The target is 7,8-dihydroneopterin aldolase from Pseudomonadota.

Target sequence: MDTIFIKEIKIDTVIGLHGWERRMRQTVIVDLWMGADIAQAAASEALADTLDYRAVSKRVQEFVRDSSFLLVEALAEGIAELILREFSVPWVRVQINKIAALRGTKGVGIVIERKKD

Starting nanobody, numbered sequentially rather than by an antibody scheme: DVQLQESGGGSVQAGGSLTLSCTASGLISRKNSFGWYRQAPGKERELIATIFAAGFTNYKDSVQGRFIITRDNTGDNTKSTVTLQMNRLKPEDTAVYYCNTFNWSTSEETWGQGTRVTVSS

None of these binders was made or assayed, so all structures and binding effects are predictions.

## Trial 1: N58M

What happens when N58, in the binder's CDR2, becomes a flexible, nonpolar methionine?

Result: N58M comes out about level in the prediction, and the starting design remains the incumbent. N58 rests against target F69, while methionine also reaches target F63. The added hydrophobic contact brings no clear gain.

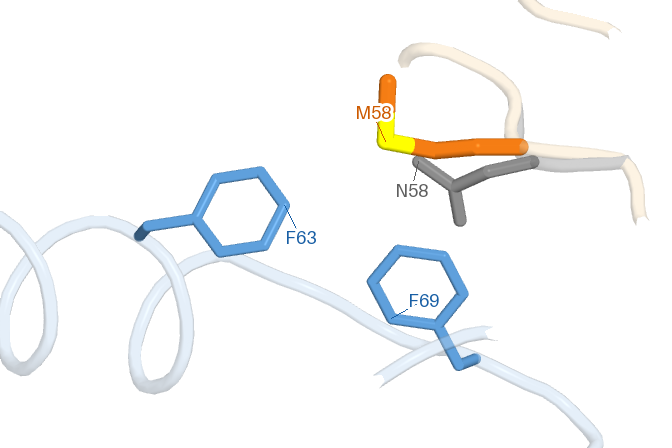
N58M beside target F63 and F69, with the old side chain gray, the new one orange and target residues blue. Dashes in these pictures mark polar contacts in a single prediction; the text goes by what most predictions agree on, which may be fewer bonds.

## Trial 2: S33G

How does the binder fare when S33G removes a hydroxyl side chain from CDR1?

Result: It comes out far behind the incumbent in the prediction. S33 hydrogen-bonds to target E81, and the glycine variant has no reliable placement on the target. Losing that bond, perhaps along with loosening the backbone, is a likely cause.

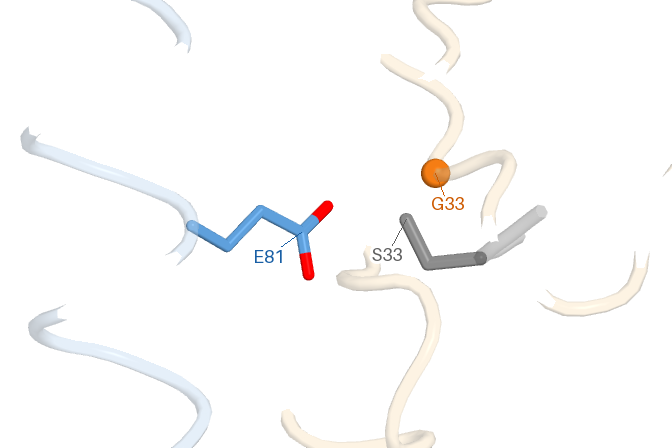
S33G with target E81.

## Trial 3: F102Y

What does F102Y do by adding a hydroxyl to an aromatic ring in CDR3?

Result: The mutation comes out behind in the prediction. F102 lies against target E81 and R85, but with tyrosine the binding arrangement becomes uncertain. The hydroxyl may lack room or a suitable partner.

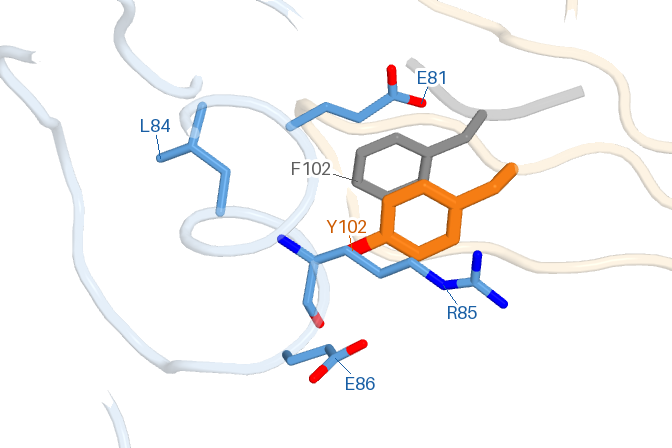
F102Y with target E81, L84, R85 and E86.

## Trial 4: F102E

What if the same binder residue becomes a negatively charged glutamate?

Result: F102E lands far behind in the prediction. The ring that met target E81 and R85 is gone, and no dependable complex emerges. Glutamate could in principle pair with R85, but repulsion from E81 and lost packing probably outweigh that.

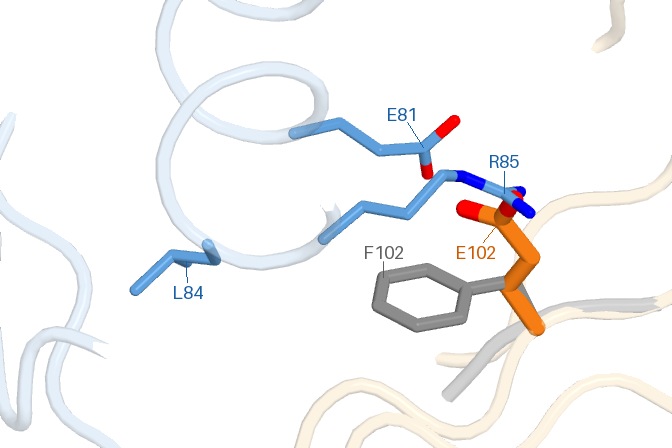
F102E laid onto the earlier design's pose, with target E81, L84 and R85.

## Trial 5: A54L

How does A54L, a larger hydrophobic side chain in CDR2, compare with the incumbent?

Result: The prediction puts it far behind. A54 only grazes target E77, and the leucine variant cannot be placed with confidence. A branched, nonpolar group may sit poorly beside that carboxylate.

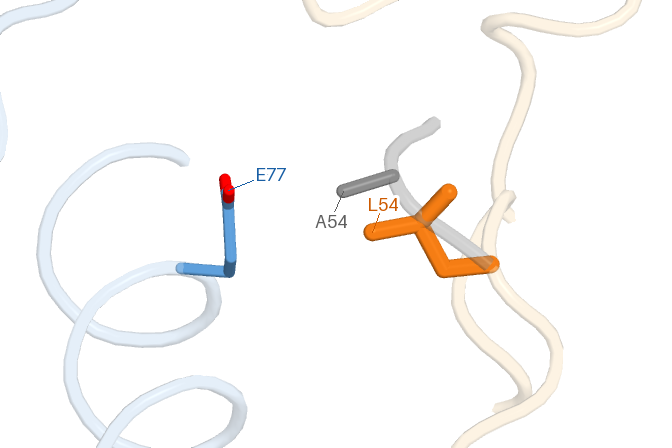
A54L beside target E77.

## Trial 6: S105P

What follows when S105P puts a proline into CDR3?

Result: This variant comes out behind in the prediction. S105 hydrogen-bonds to target D117 through both backbone and side chain, whereas the proline variant's contacts are uncertain. Proline lacks a hydroxyl and a backbone NH and restricts the loop's shape, any of which could disrupt the pairing.

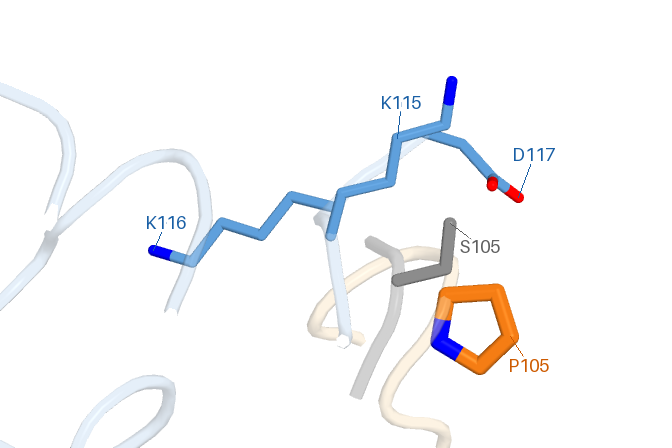
S105P with target K115, K116 and D117.

## Trial 7: S107Y

Further along CDR3, what is the effect of exchanging serine for tyrosine?

Result: S107Y falls behind the incumbent in the prediction. S107 forms a hydrogen bond with target K116, and the variant has no well-defined binding position. Tyrosine keeps a hydroxyl but probably carries it too far out to preserve the bond.

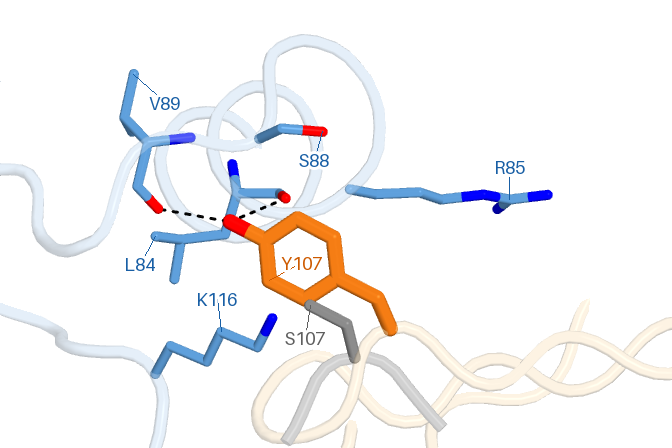
S107Y with target L84, R85, S88, V89 and K116.

## Trial 8: A54K

What happens when A54K places a long, positively charged side chain in CDR2?

Result: A54K comes out ahead in the prediction and becomes the incumbent. Where alanine hardly reaches target E77, lysine lies against it. Its charge plausibly suits this acidic neighbor, although no salt bridge appears and the like charge of target R114 is close. Set beside A54L, this suggests that charge or flexibility matters more than added bulk.

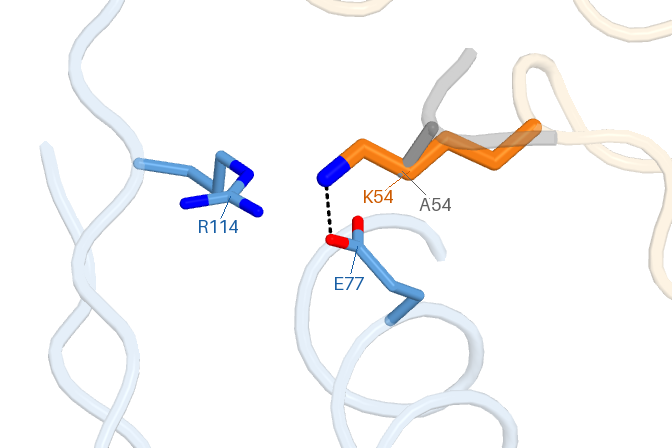
A54K with target E77 and R114.

## Trial 9: F102E

With K54 in the binder, how does the CDR3 mutation F102E fare?

Result: Once again it comes out far behind in the prediction. The ring's contacts with target E81 and R85 give way to an uncertain arrangement. The change in CDR2 evidently does not compensate for losing phenylalanine.

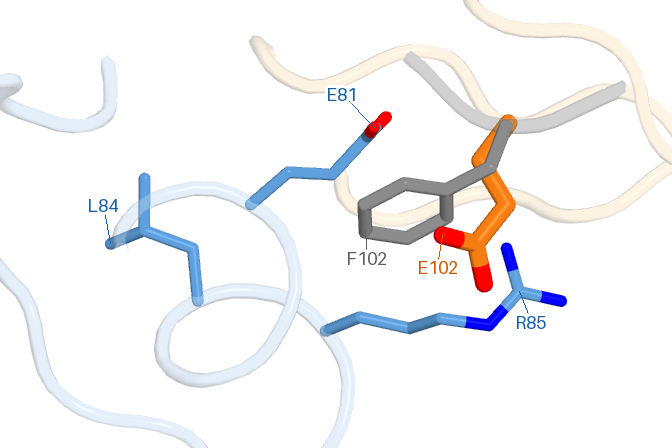
F102E superimposed on the earlier design's pose, near target E81, L84 and R85.

## Trial 10: N58L

What does N58L do by replacing a polar amide in CDR2 with a branched hydrocarbon?

Result: In the prediction, it comes out far behind. N58 contacts target F69, while the leucine variant finds no dependable fit. Methionine is tolerated in the starting design, so leucine's branched, nonpolar shape is a likelier problem than hydrophobicity alone.

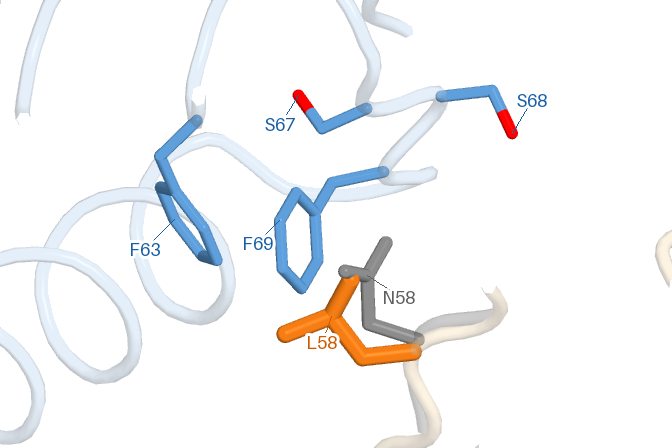
N58L laid onto the earlier design's pose, with target F63, S67, S68 and F69.

## Trial 11: S33K

How does the binder respond when S33K brings a positive charge into CDR1?

Result: It drops far behind the incumbent in the prediction. The serine that bonds to target E81 is lost, and the complex is too uncertain to show a replacement contact. Lysine complements E81 in charge but may be too long for this space.

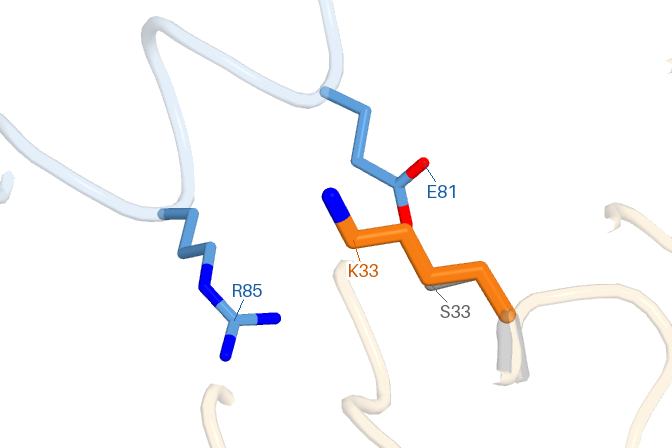
S33K overlaid on the earlier design's pose, with target E81 and R85.

## Trial 12: S107R

What if S107 in the binder's CDR3 becomes arginine?

Result: S107R comes out far behind in the prediction. Serine hydrogen-bonds to target K116, but arginine's contacts cannot be assigned reliably. Bulk may hurt, as with tyrosine, and a positive charge near K116 could add to the cost.

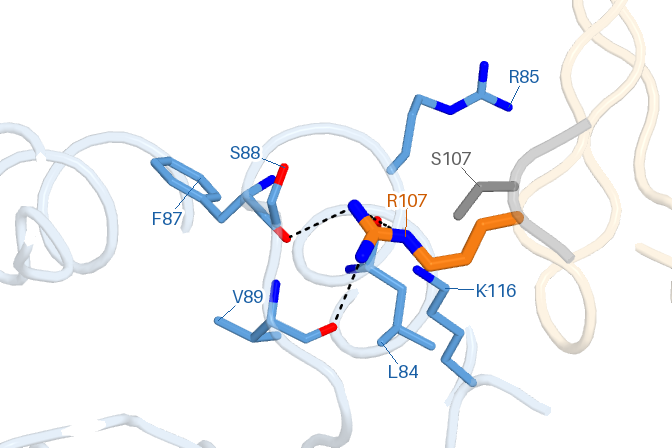
S107R with target residues including L84, R85 and K116.

## Trial 13: S105G

What comes of removing a CDR3 side chain with S105G?

Result: The variant comes out ahead in the prediction, making A54K+S105G the incumbent. Glycine gives up serine's side-chain hydrogen bond to target D117 but keeps the bond between their backbones. The contacts alone do not explain the gain. Greater backbone freedom may let the loop settle more comfortably, which would also fit the setback with proline.

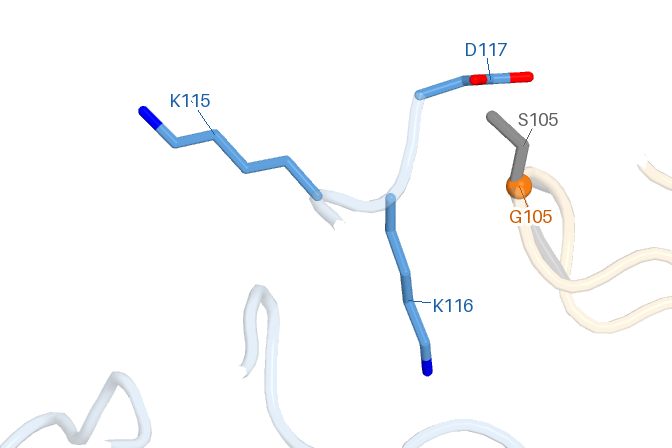
S105G with target K115, K116 and D117.

## Trial 14: F52Y

How does F52Y, which adds a hydroxyl to a CDR2 ring, affect the design?

Result: The prediction places it ahead, and the incumbent is now F52Y+A54K+S105G. In the previous incumbent, F52 sits against target F69, G78 and E81. Tyrosine keeps these contacts and regains one with target E77 that the starting design has. A ring with a polar tip may suit this partly aromatic, partly acidic patch, though no new hydrogen bond appears.

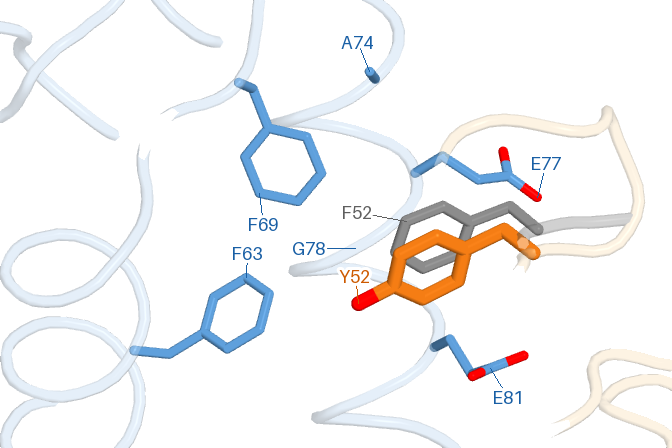
F52Y with target F63, F69, A74, E77, G78 and E81.

## Trial 15: Y52R

What happens when that tyrosine becomes arginine?

Result: Y52R comes out behind in the prediction, so tyrosine stays. Arginine forms a salt bridge with target E81 but gives up the ring's packing across target F69, E77, G78 and E81. Broad surface contact appears to be worth more here than the charge pair.

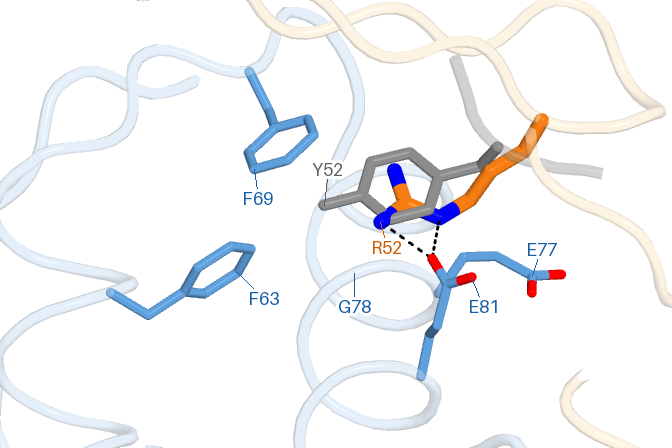
Y52R with target F63, F69, E77, G78 and E81.

## Trial 16: N58V

How does the CDR2 mutation N58V, with its short, nonpolar side chain, compare?

Result: It ends up far behind the incumbent in the prediction. N58 now touches target S67 and F69, whereas the valine variant has no clear placement. Valine, like leucine, is branched and nonpolar, and may be unable to adapt as methionine can.

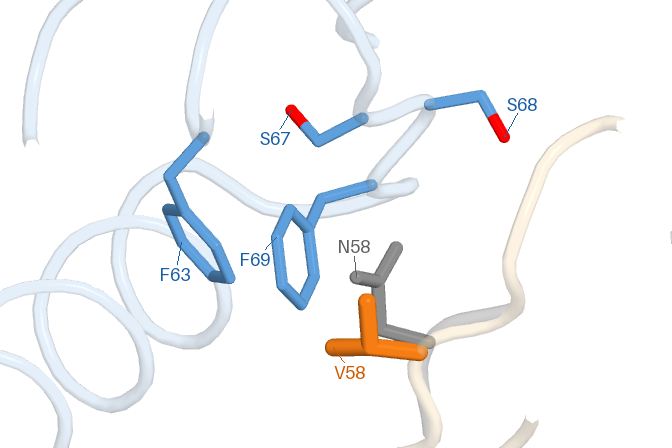
N58V laid onto the earlier design's pose, with target F63, S67, S68 and F69.

## Trial 17: S33L

What does a hydrophobic leucine do in place of S33 in CDR1?

Result: S33L comes out far behind in the prediction. Leucine's side chain cannot reproduce the hydrogen bond to target E81, and the modelled complex is unreliable. Together with glycine and lysine, this suggests that the position needs both small size and a hydrogen-bonding group.

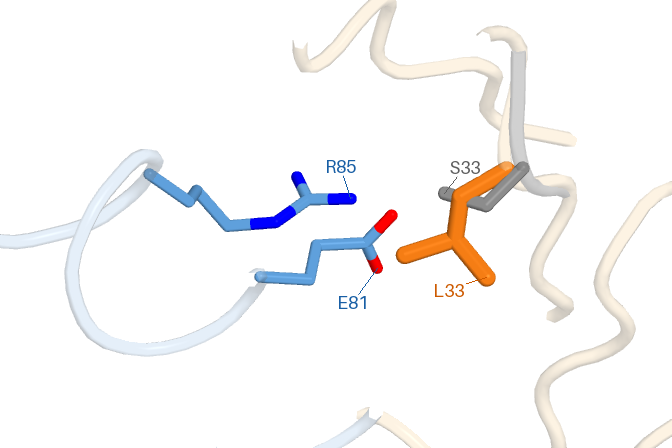
S33L superimposed on the earlier design's pose, with target E81 and R85.

## Trial 18: S29N

What is the effect of S29N, which exchanges one polar CDR1 residue for another?

Result: The variant comes out roughly even in the prediction, and the incumbent stays. Neither serine nor asparagine makes lasting contact with the target, which probably explains the lack of change.

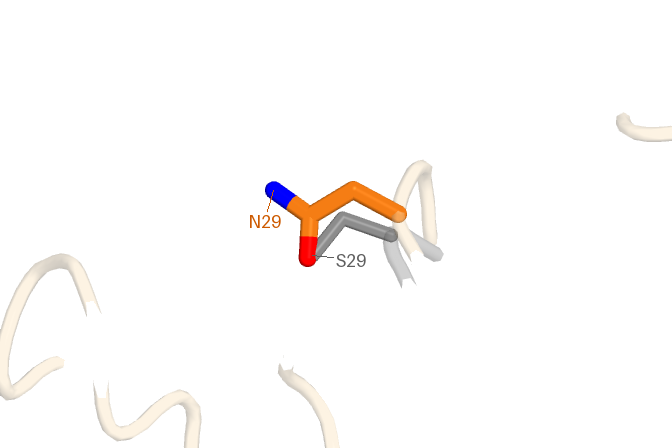
S29N, with no target residue close enough to be drawn.

## What the predictions favor

The best design is F52Y+A54K+S105G, which comes out far ahead of the start in the prediction and has a confidently modelled interface.

Final sequence: DVQLQESGGGSVQAGGSLTLSCTASGLISRKNSFGWYRQAPGKERELIATIYAKGFTNYKDSVQGRFIITRDNTGDNTKSTVTLQMNRLKPEDTAVYYCNTFNWGTSEETWGQGTRVTVSS

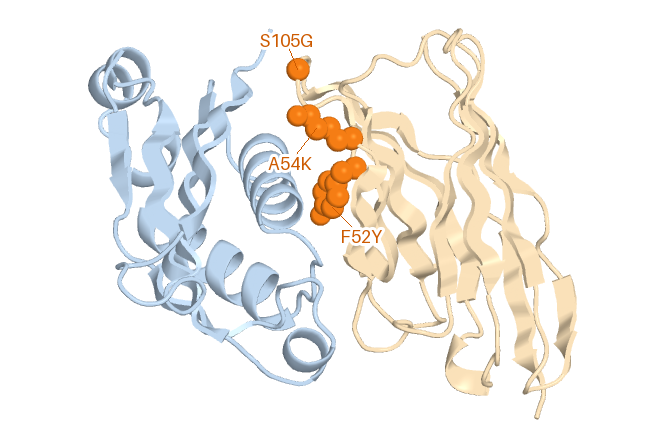
The whole final complex, with the target pale blue, the binder pale orange and side chains that differ from the start as orange spheres.

The predictions favor aromatic rings against target F69 and the helical surface from E73 to R85. Binder position 52 does best with tyrosine and position 102 with phenylalanine, so an added hydroxyl must be judged site by site. At binder position 54, lysine is favored over alanine and especially leucine, though the reason is uncertain: its contact with target E77 does not persist in the final model, and target R114 remains close.

Small residues are favored at the hydrogen-bonding sites: binder S33 for target E81, binder S107 for target K116, and binder G105 for the backbone of target D117. Binder N58 suits the patch at target S67 and F69, with methionine tolerated in the starting design.

Other modelled contacts come from positions that no trial varies. Binder F56 covers target E73, A74 and E77, and binder W104 meets target L84 and R114. Binder K31 forms a salt bridge with target D117, while target R85 takes a salt bridge from binder E109 and a hydrogen bond from binder N100.

For predicted binding, the binder changes to avoid are replacing S33, adding bulk at 107, placing proline at 105, and putting branched hydrophobic residues at 54 or 58. The predictions also disfavor trading the rings at 52 or 102 for charged side chains, even when the target offers an opposite charge nearby.